The target is a YlbF family regulator from Caldilineaceae, possibly just one domain of it.

Target sequence: MTTGRQNDSRRALQLVMRHCAALQRWQLSRLYREDAHFREICRHYAICVDMQNKYARDSHTLEARRFQAQYEDLMKSLMAEVLAMVVSTETGGNSDGAQGHSRHG

Starting nanobody, numbered sequentially along the chain: QVQLQESGGGLVQAGGSLRLSCATSTHIRWLGPMAWFRQAPGKEREFVAVLISTTGKTDYANSVKNRFTISRDNAKNTVYLQMNSLKPEDTAVYYCAAGYDLSRATDPSNYDNWGQGTQVTVSS

Modelled complex:
Amino acid sequence: MTTGRQNDSRRALQLVMRHCAALQRWQLSRLYREDAHFREICRHYAICVDMQNKYARDSHTLEARRFQAQYEDLMKSLMAEVLAMVVSTETGGNSDGAQGHSRHG
Amino acid sequence: QVQLQESGGGLVQAGGSLRLSCATSTHIRWLGPMAWFRQAPGKEREFVAVLISTTGKTDYANSVKNRFTISRDNAKNTVYLQMNSLKPEDTAVYYCAAGYDLSRATDPSNYDNWGQGTQVTVSS
Repeated sequence: MTTGRQNDSRRALQLVMRHCAALQRWQLSRLYREDAHFREICRHYAICVDMQNKYARDSHTLEARRFQAQYEDLMKSLMAEVLAMVVSTETGGNSDGAQGHSRHG
Repeated sequence: QVQLQESGGGLVQAGGSLRLSCATSTHIRWLGPMAWFRQAPGKEREFVAVLISTTGKTDYANSVKNRFTISRDNAKNTVYLQMNSLKPEDTAVYYCAAGYDLSRATDPSNYDNWGQGTQVTVSS
């Protein structure tokens, strides 16, 4: 189980960065320093990775496979939110923002 | 690590209603189990209700079925417990809890994040 320790915080960002293009890594690092909501997304993503791995190791029941799939779906949703945040910062508000949100919670 | 804060407790006469709220510190929709537990004086903490956000599934202790309803408001990141037809036996401190493991949702040992509790007192 991940914690709020400094090593866990670096791991959370690194897990998110593995699924993004190299050019986005600078933007992700900046968001991580400056945006508390983004840090929360990364932390939740890391928790989802841990839970998906837990249920994958125990996947001989239908229930475990269902839970694994649910965490996988959440990971996809969190990554989509990450990418929307990156696009929003890249455009500086000139974009229509068709798939992203203009608000951060 | 998620901070939880209960509110809405108080004194109510038997047969009355109360609505408890549990605010979370996260703006991200919580997909692990969120639950209410209660502890009467001199007793162990007992399960009351749980909601699994990803499926919307709920479960209740037998003693509160058909009287209590757990729900959430994603716009406010808040979980509620609507308590109707209250009985003196419902008198307790009510705790909100949040966990990550979907498979043991009614077990209090499966929860790492707890609120401070809110007192509910039901007078006869």

All structures and binding effects here are computed estimates, and it would take experiments to confirm them.

In the predictions, p.Gly32Pro/p.Ser53Thr appeared highly beneficial to binding. Gly32 in the binder's CDR1 had made no steady contact, whereas Pro32 rested against target Leu74. Position 53 in CDR2 stayed out of steady contact as either serine or threonine. Elsewhere, binder Trp30 picked up target Ile41, and binder Ser103 settled against target Tyr55. Proline offers a nonpolar ring and restricts the backbone, so it may have both covered the leucine and steadied the loop, although the two replacements were never separated. This variant became the reference, the best design so far and the base for further changes.

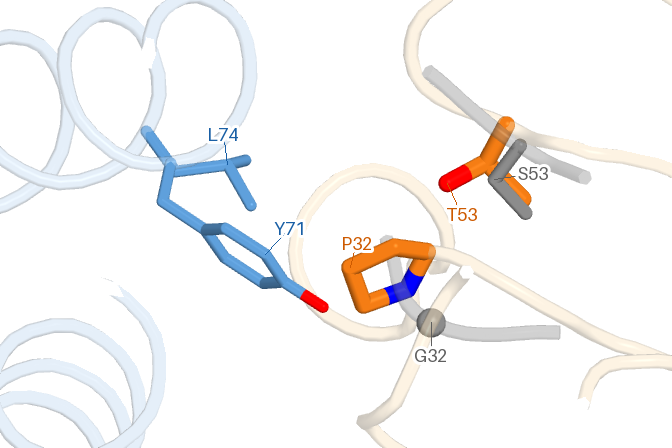
Close-up of p.Gly32Pro/p.Ser53Thr with target Tyr71 and Leu74, showing old side chains in gray, new ones in orange and target residues in blue. Here and below, any dashes link polar atoms that lie close in one sampled model; the description keeps to bonds found in a majority of the models.

The modeled complex suggested that p.Tyr100Ser/p.Leu102Glu greatly loosened binding versus the reference. In CDR3, binder Tyr100 had hydrogen-bonded to target Arg43 and lain against His44 and Ile47, while binder Leu102 nestled among target Phe67, Gln70 and Tyr71. Both also bonded to Tyr71 through the backbone. The variant could not be placed reliably on the target. Losing a large ring and pushing a charge into an aromatic patch could each have been costly. The pair was dropped.

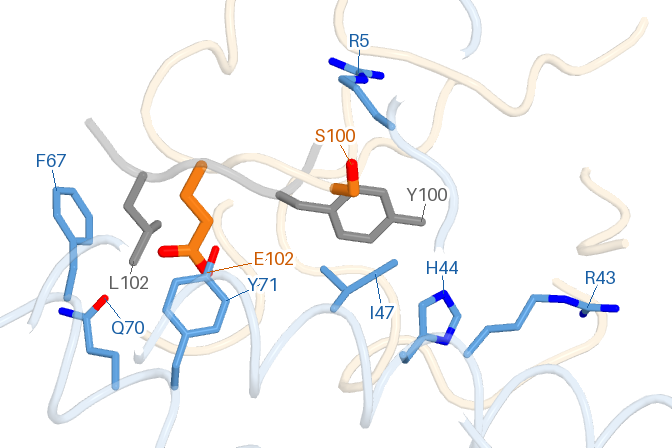
Position 100 and 102 side chains in p.Tyr100Ser/p.Leu102Glu, with target residues including Arg43, His44, Ile47, Phe67 and Tyr71.

Once p.Asp101Trp was made, the predicted interaction was severely undermined. Binder Asp101, in CDR3, had formed a salt bridge with target Lys54, hydrogen-bonded to Tyr55 and touched Met51. With tryptophan there, no dependable binding arrangement emerged. An indole cannot supply the negative charge that pairs with lysine, and its bulk probably made matters worse. Aspartate stayed.

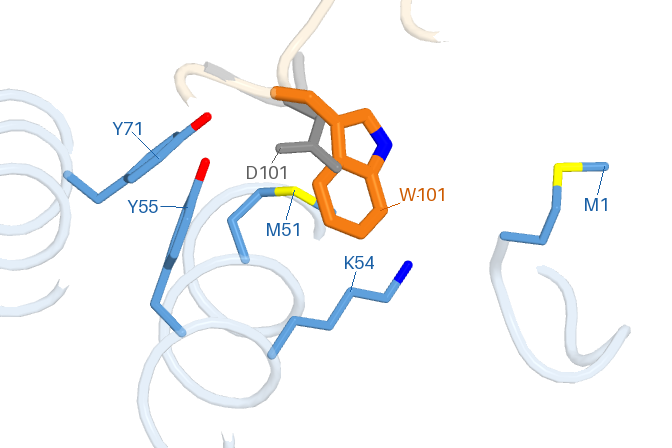
The p.Asp101Trp site, with target residues including Met51, Lys54, Tyr55 and Tyr71.

Basically, p.Trp30Ser/p.Ser103Pro pushed predicted binding far downward. Binder Trp30 in CDR1 had spread across target His37, Ile41, His44 and Leu78. Binder Ser103 in CDR3 had touched target Phe67 and Tyr55, bonding to the latter through both backbone and side chain. The variant's position on the target was too uncertain to read contacts from. Serine cannot cover what tryptophan covers, and proline lacks a backbone NH, so either might have contributed. Neither was kept.

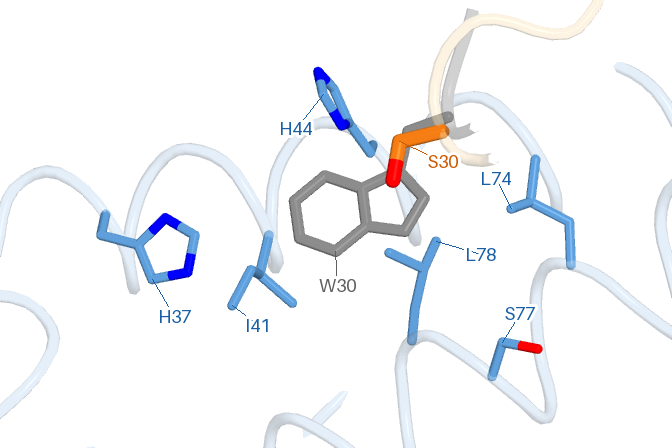
The p.Trp30Ser replacement, with target residues including His37, Ile41, His44 and Leu78.

The binder bearing p.Met34Leu was predicted to perform about like the reference. This CDR1 position had no steady contact with the target before or after. Exchanging similarly sized hydrophobic side chains away from the interface presumably changed little that mattered, and Met34 was retained.

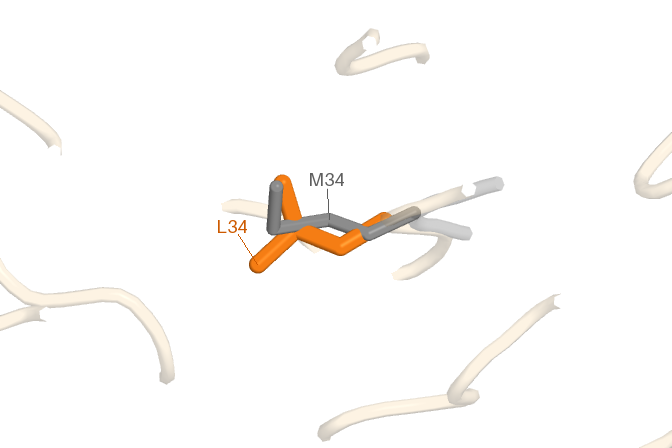
Close-up of p.Met34Leu, with no target residue near enough to be drawn.

Next, p.Pro33Leu appeared beneficial to computed binding. Neither proline nor leucine at this CDR1 position touched the target steadily, so the contacts did not explain the gain. Leucine may have let the backbone beside binder Pro32 relax, or packed better within the nanobody, but that is conjecture. The variant became the new reference.

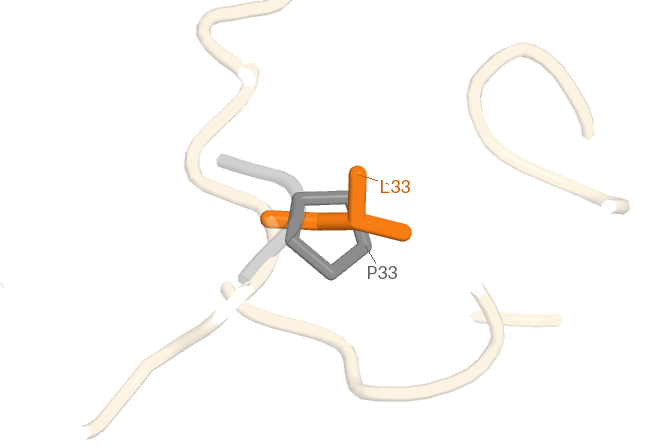
Close-up of p.Pro33Leu, where no target residue lies close enough to show.

Modeling suggested that p.Pro32Val loosened binding relative to that reference. Binder Pro32 had leaned on target Leu74, and valine leaned on Tyr71 instead. A small nonpolar side chain was evidently not enough, which hinted that proline's ring shape or backbone restraint mattered. Pro32 was kept.

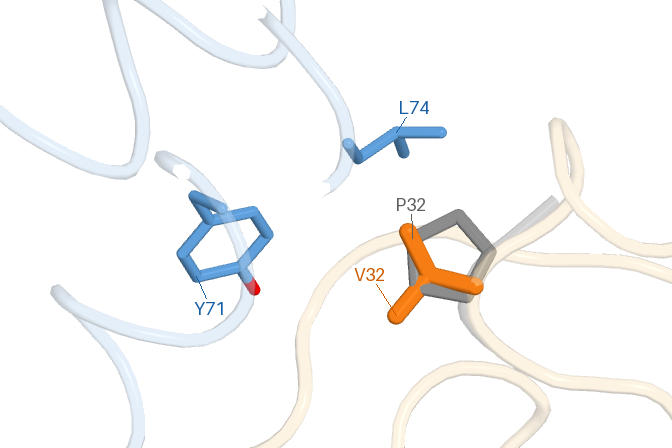
The p.Pro32Val site beside target Tyr71 and Leu74.

With p.Ile52Pro/p.Leu102Trp in place, the modeled interaction was badly undermined. Binder Ile52 in CDR2 had only grazed target Gln70, and proline lost that contact. Binder Trp102 still met target Phe67, Gln70 and Tyr71 and kept the backbone hydrogen bond to Tyr71, as leucine had. So little changed in the contacts that they hardly accounted for the drop. A distorted CDR2 or a crowded fit for the indole was possible, and both replacements were discarded.

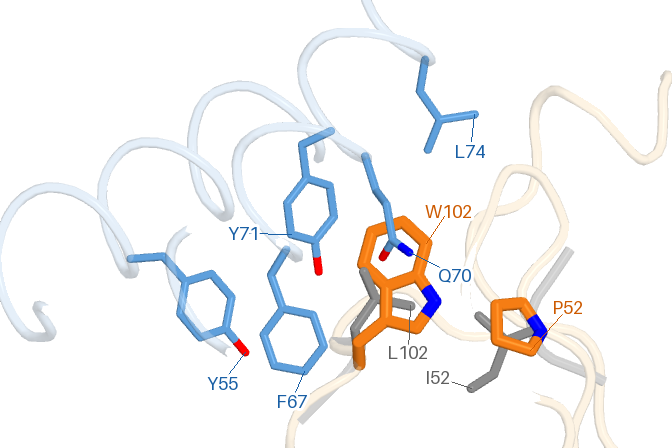
Close-up of p.Ile52Pro/p.Leu102Trp, with target residues including Phe67, Gln70 and Tyr71.

Essentially, p.Ile28Thr moved predicted binding nowhere. Position 28 in the binder's CDR1 made no steady contact with either side chain. Nearby, binder Trp30 gave up target His37 and Ile41 and gained Ser77, suggesting that its ring could shift somewhat at little net cost. The reference kept Ile28.

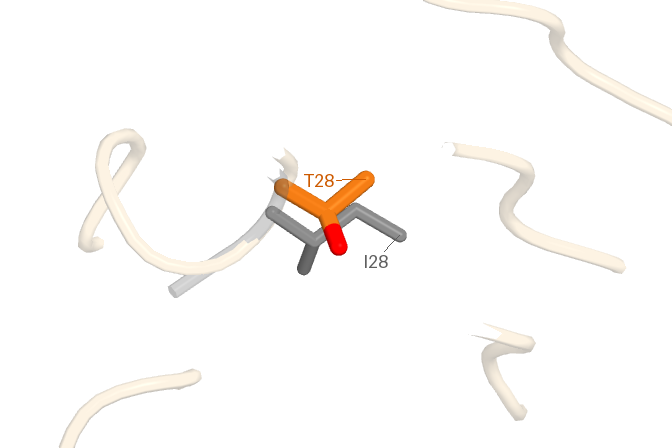
Close-up of p.Ile28Thr, with no target residue within drawing range.

The binder carrying p.Trp30Ser/p.Tyr100Glu underperformed the reference by a wide margin in the predictions. In the reference, binder Trp30 touched target His37, Ile41, His44, Leu78 and Glu81. Binder Tyr100 now hydrogen-bonded to target His44, while still covering Ile47 and making its backbone bond to Tyr71. The variant found no convincing placement. Removing both aromatics probably stripped away too much buried surface, and glutamate would be a poor neighbor for Ile47, but their shares could not be told apart. The pair was rejected.

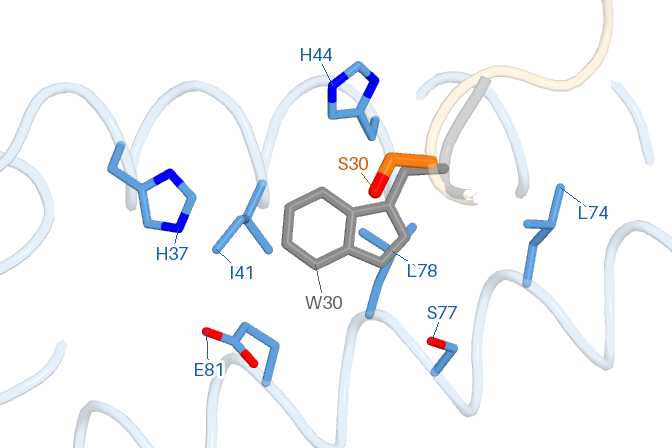
The p.Trp30Ser replacement, with the variant laid onto the earlier design's pose, near target residues including His37, Ile41, His44, Leu78 and Glu81.

By computation, p.Asp101Tyr appeared detrimental to binding. Binder Tyr101 lay against target Met51, Lys54 and Tyr55, but the salt bridge to Lys54 and the hydrogen bond to Tyr55 were gone. The penalty was milder than with tryptophan, yet both results suggested that aromatic bulk could not make up for the carboxylate. Asp101 remained.

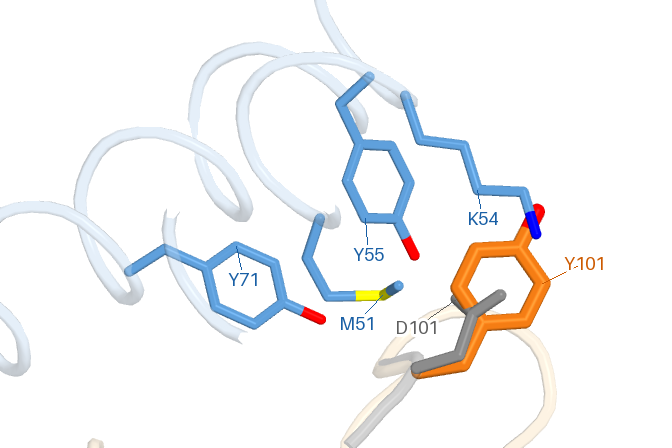
The p.Asp101Tyr site, with target Met51, Lys54, Tyr55 and Tyr71.

The model indicated that p.Tyr100His/p.Asp101Gly sharply loosened binding versus the reference, and it gave no trustworthy arrangement of the complex. Histidine is shorter and more polar than tyrosine, so it may have struggled to reach target His44 while covering Ile47. Glycine has no side chain to offer target Lys54 or Tyr55. The loss fitted the earlier results at binder position 101, so it said little about histidine alone. Neither replacement was carried forward.

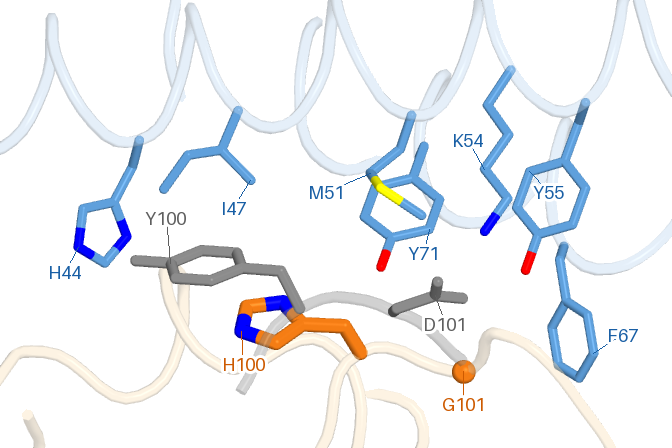
Close-up of p.Tyr100His/p.Asp101Gly, with target residues including His44, Ile47, Lys54 and Tyr55.

Once p.Leu102Pro was introduced, the computed interaction was greatly weakened. Binder Leu102 had fitted against target Phe67, Gln70 and Tyr71, with a backbone hydrogen bond to Tyr71, whereas the proline variant could not be docked with any certainty. Proline has less reach, cannot donate a backbone hydrogen bond and may have bent CDR3 out of shape. Leucine stayed.

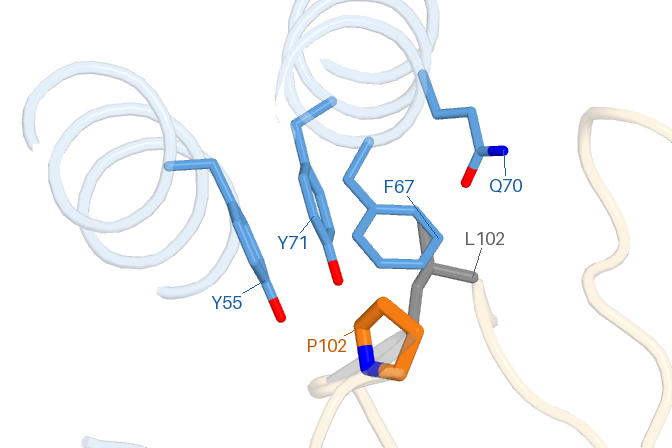
The p.Leu102Pro site, with target Tyr55, Phe67, Gln70 and Tyr71.

In effect, p.Arg29Ser pushed predicted binding neither up nor down. Binder Arg29 in CDR1 had only brushed target Leu74 and Ser77, and serine still brushed Leu74. The long, charged side chain seemed to contribute little at this edge of the interface. The reference was unchanged.

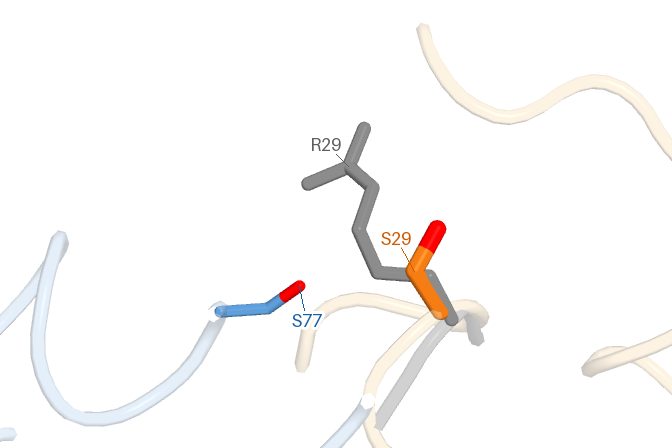
Close-up of p.Arg29Ser near target Ser77.

The binder bearing p.Leu102Trp alone was predicted to fall far short of the reference. Leucine's contacts with target Phe67, Gln70 and Tyr71 gave way to a complex with no reliable geometry. Tryptophan was thus enough for a large loss without p.Ile52Pro, even though it had kept those contacts in the double variant. The site probably needed leucine's size and shape rather than simply more hydrophobic surface, and Leu102 was retained.

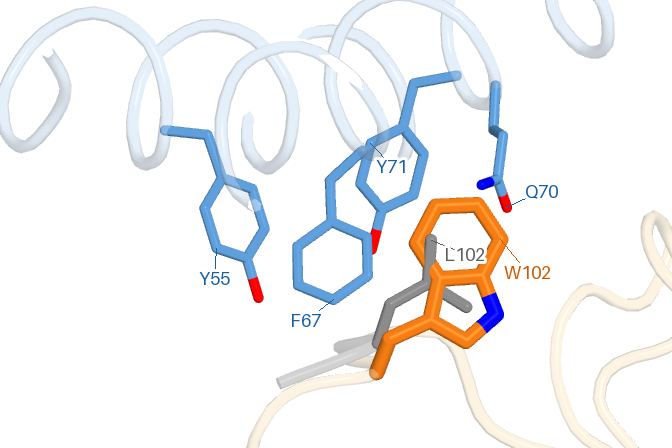
Close-up of p.Leu102Trp among target Tyr55, Phe67, Gln70 and Tyr71.

In the model, p.Ser103Gly appeared beneficial to binding. Binder position 103 lost its side-chain hydrogen bond to target Tyr55 and its packing against Tyr55 and Phe67, but kept the backbone bond to Tyr55. Meanwhile, binder Asp101 gained packing against that tyrosine. Glycine may have allowed a more comfortable turn in CDR3, a reading also compatible with the poor showing of the pair containing Pro103. This variant became the reference.

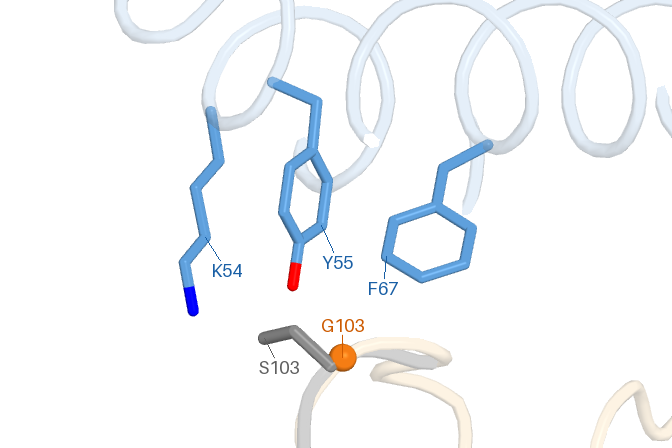
The p.Ser103Gly site, with target Lys54, Tyr55 and Phe67.

The modeled complex suggested that p.Ile52Val did not appreciably change binding. Valine skimmed target Gln70 just as isoleucine had, and binder Tyr100 gained packing against target His44 without evident benefit. Trimming a methylene from such a marginal CDR2 contact seemed harmless, and Ile52 stayed.

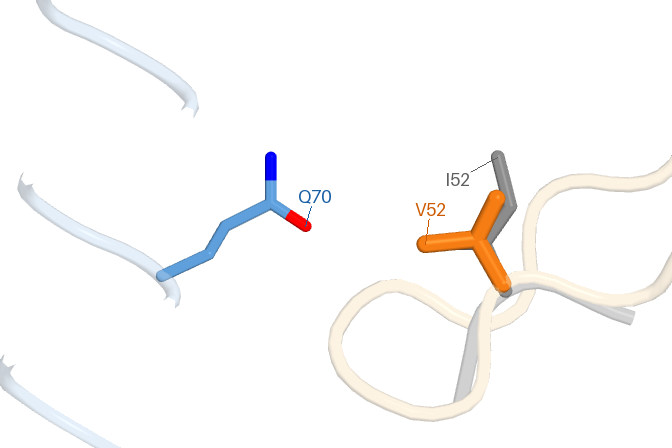
Close-up of p.Ile52Val beside target Gln70.

Once p.Trp30Ser was made on its own, the predicted interaction was undermined. The broad contact of binder Trp30 with target His37, Ile41, His44, Leu78 and Glu81 shrank to glancing touches on His44, Leu74, Leu78 and Glu81. Binder Tyr100 gained packing against His44, which did not compensate. The loss was milder than in either pair containing Ser30, suggesting that the accompanying CDR3 replacements had added damage, though the reference had also changed since then. Trp30 was kept.

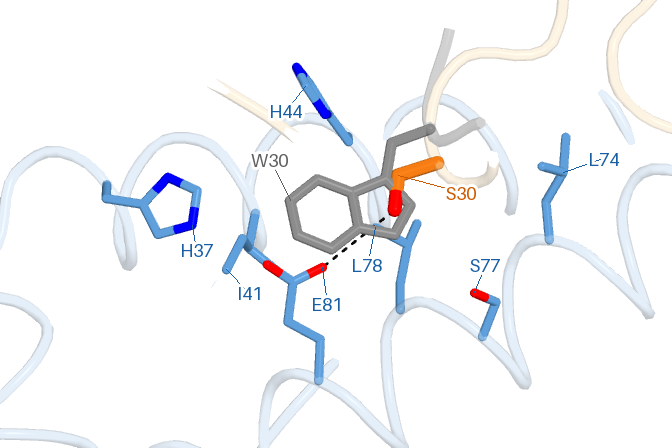
Close-up of p.Trp30Ser, with target residues including His37, Ile41, His44, Leu74, Leu78 and Glu81.

The best design overall carried p.Gly32Pro/p.Pro33Leu/p.Ser53Thr/p.Ser103Gly. It was predicted to bind far better than the starting nanobody, with moderate confidence in the modeled interface.

Final sequence: QVQLQESGGGLVQAGGSLRLSCATSTHIRWLPLMAWFRQAPGKEREFVAVLITTTGKTDYANSVKNRFTISRDNAKNTVYLQMNSLKPEDTAVYYCAAGYDLGRATDPSNYDNWGQGTQVTVSS

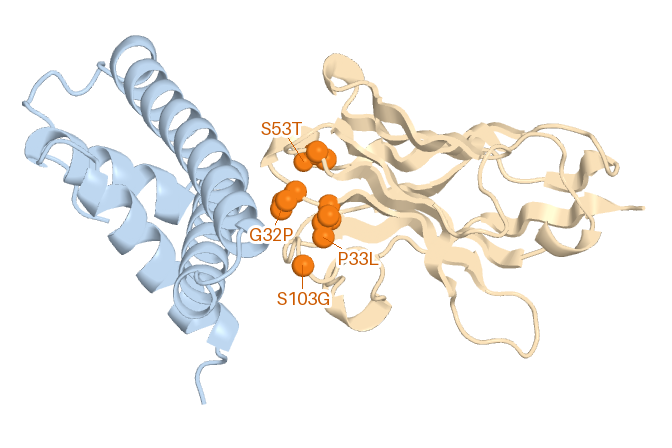
The whole final complex, with the target in pale blue, the binder in pale orange and side chains that differ from the start as orange spheres.

For this helical target surface, the predictions favored a closely fitted CDR3. That meant tyrosine at binder position 100 against target His44 and Ile47, aspartate at 101 for Lys54 and Tyr55, and leucine at 102 against Phe67, Gln70 and Tyr71. Glycine was preferred at 103, completing a run of backbone hydrogen bonds to target Tyr71 and Tyr55. The case for Tyr100 rested on its contacts and on paired replacements only.

In CDR1, the predictions favored a large aromatic at 30 to cover the patch around target Ile41 and Leu78, proline at 32 against Leu74, and leucine at 33, apparently acting indirectly. Binder Thr54 and Thr55 met target Gln70, and the backbone of binder Gln1 and Val2 bonded to target Glu40, but these positions were never varied. The single replacements tried at binder positions 28, 29, 34 and 52 made little difference. The changes to avoid, on these predictions, were shrinking Trp30, trading Pro32 for valine, giving up the carboxylate at 101, and putting proline or tryptophan at 102.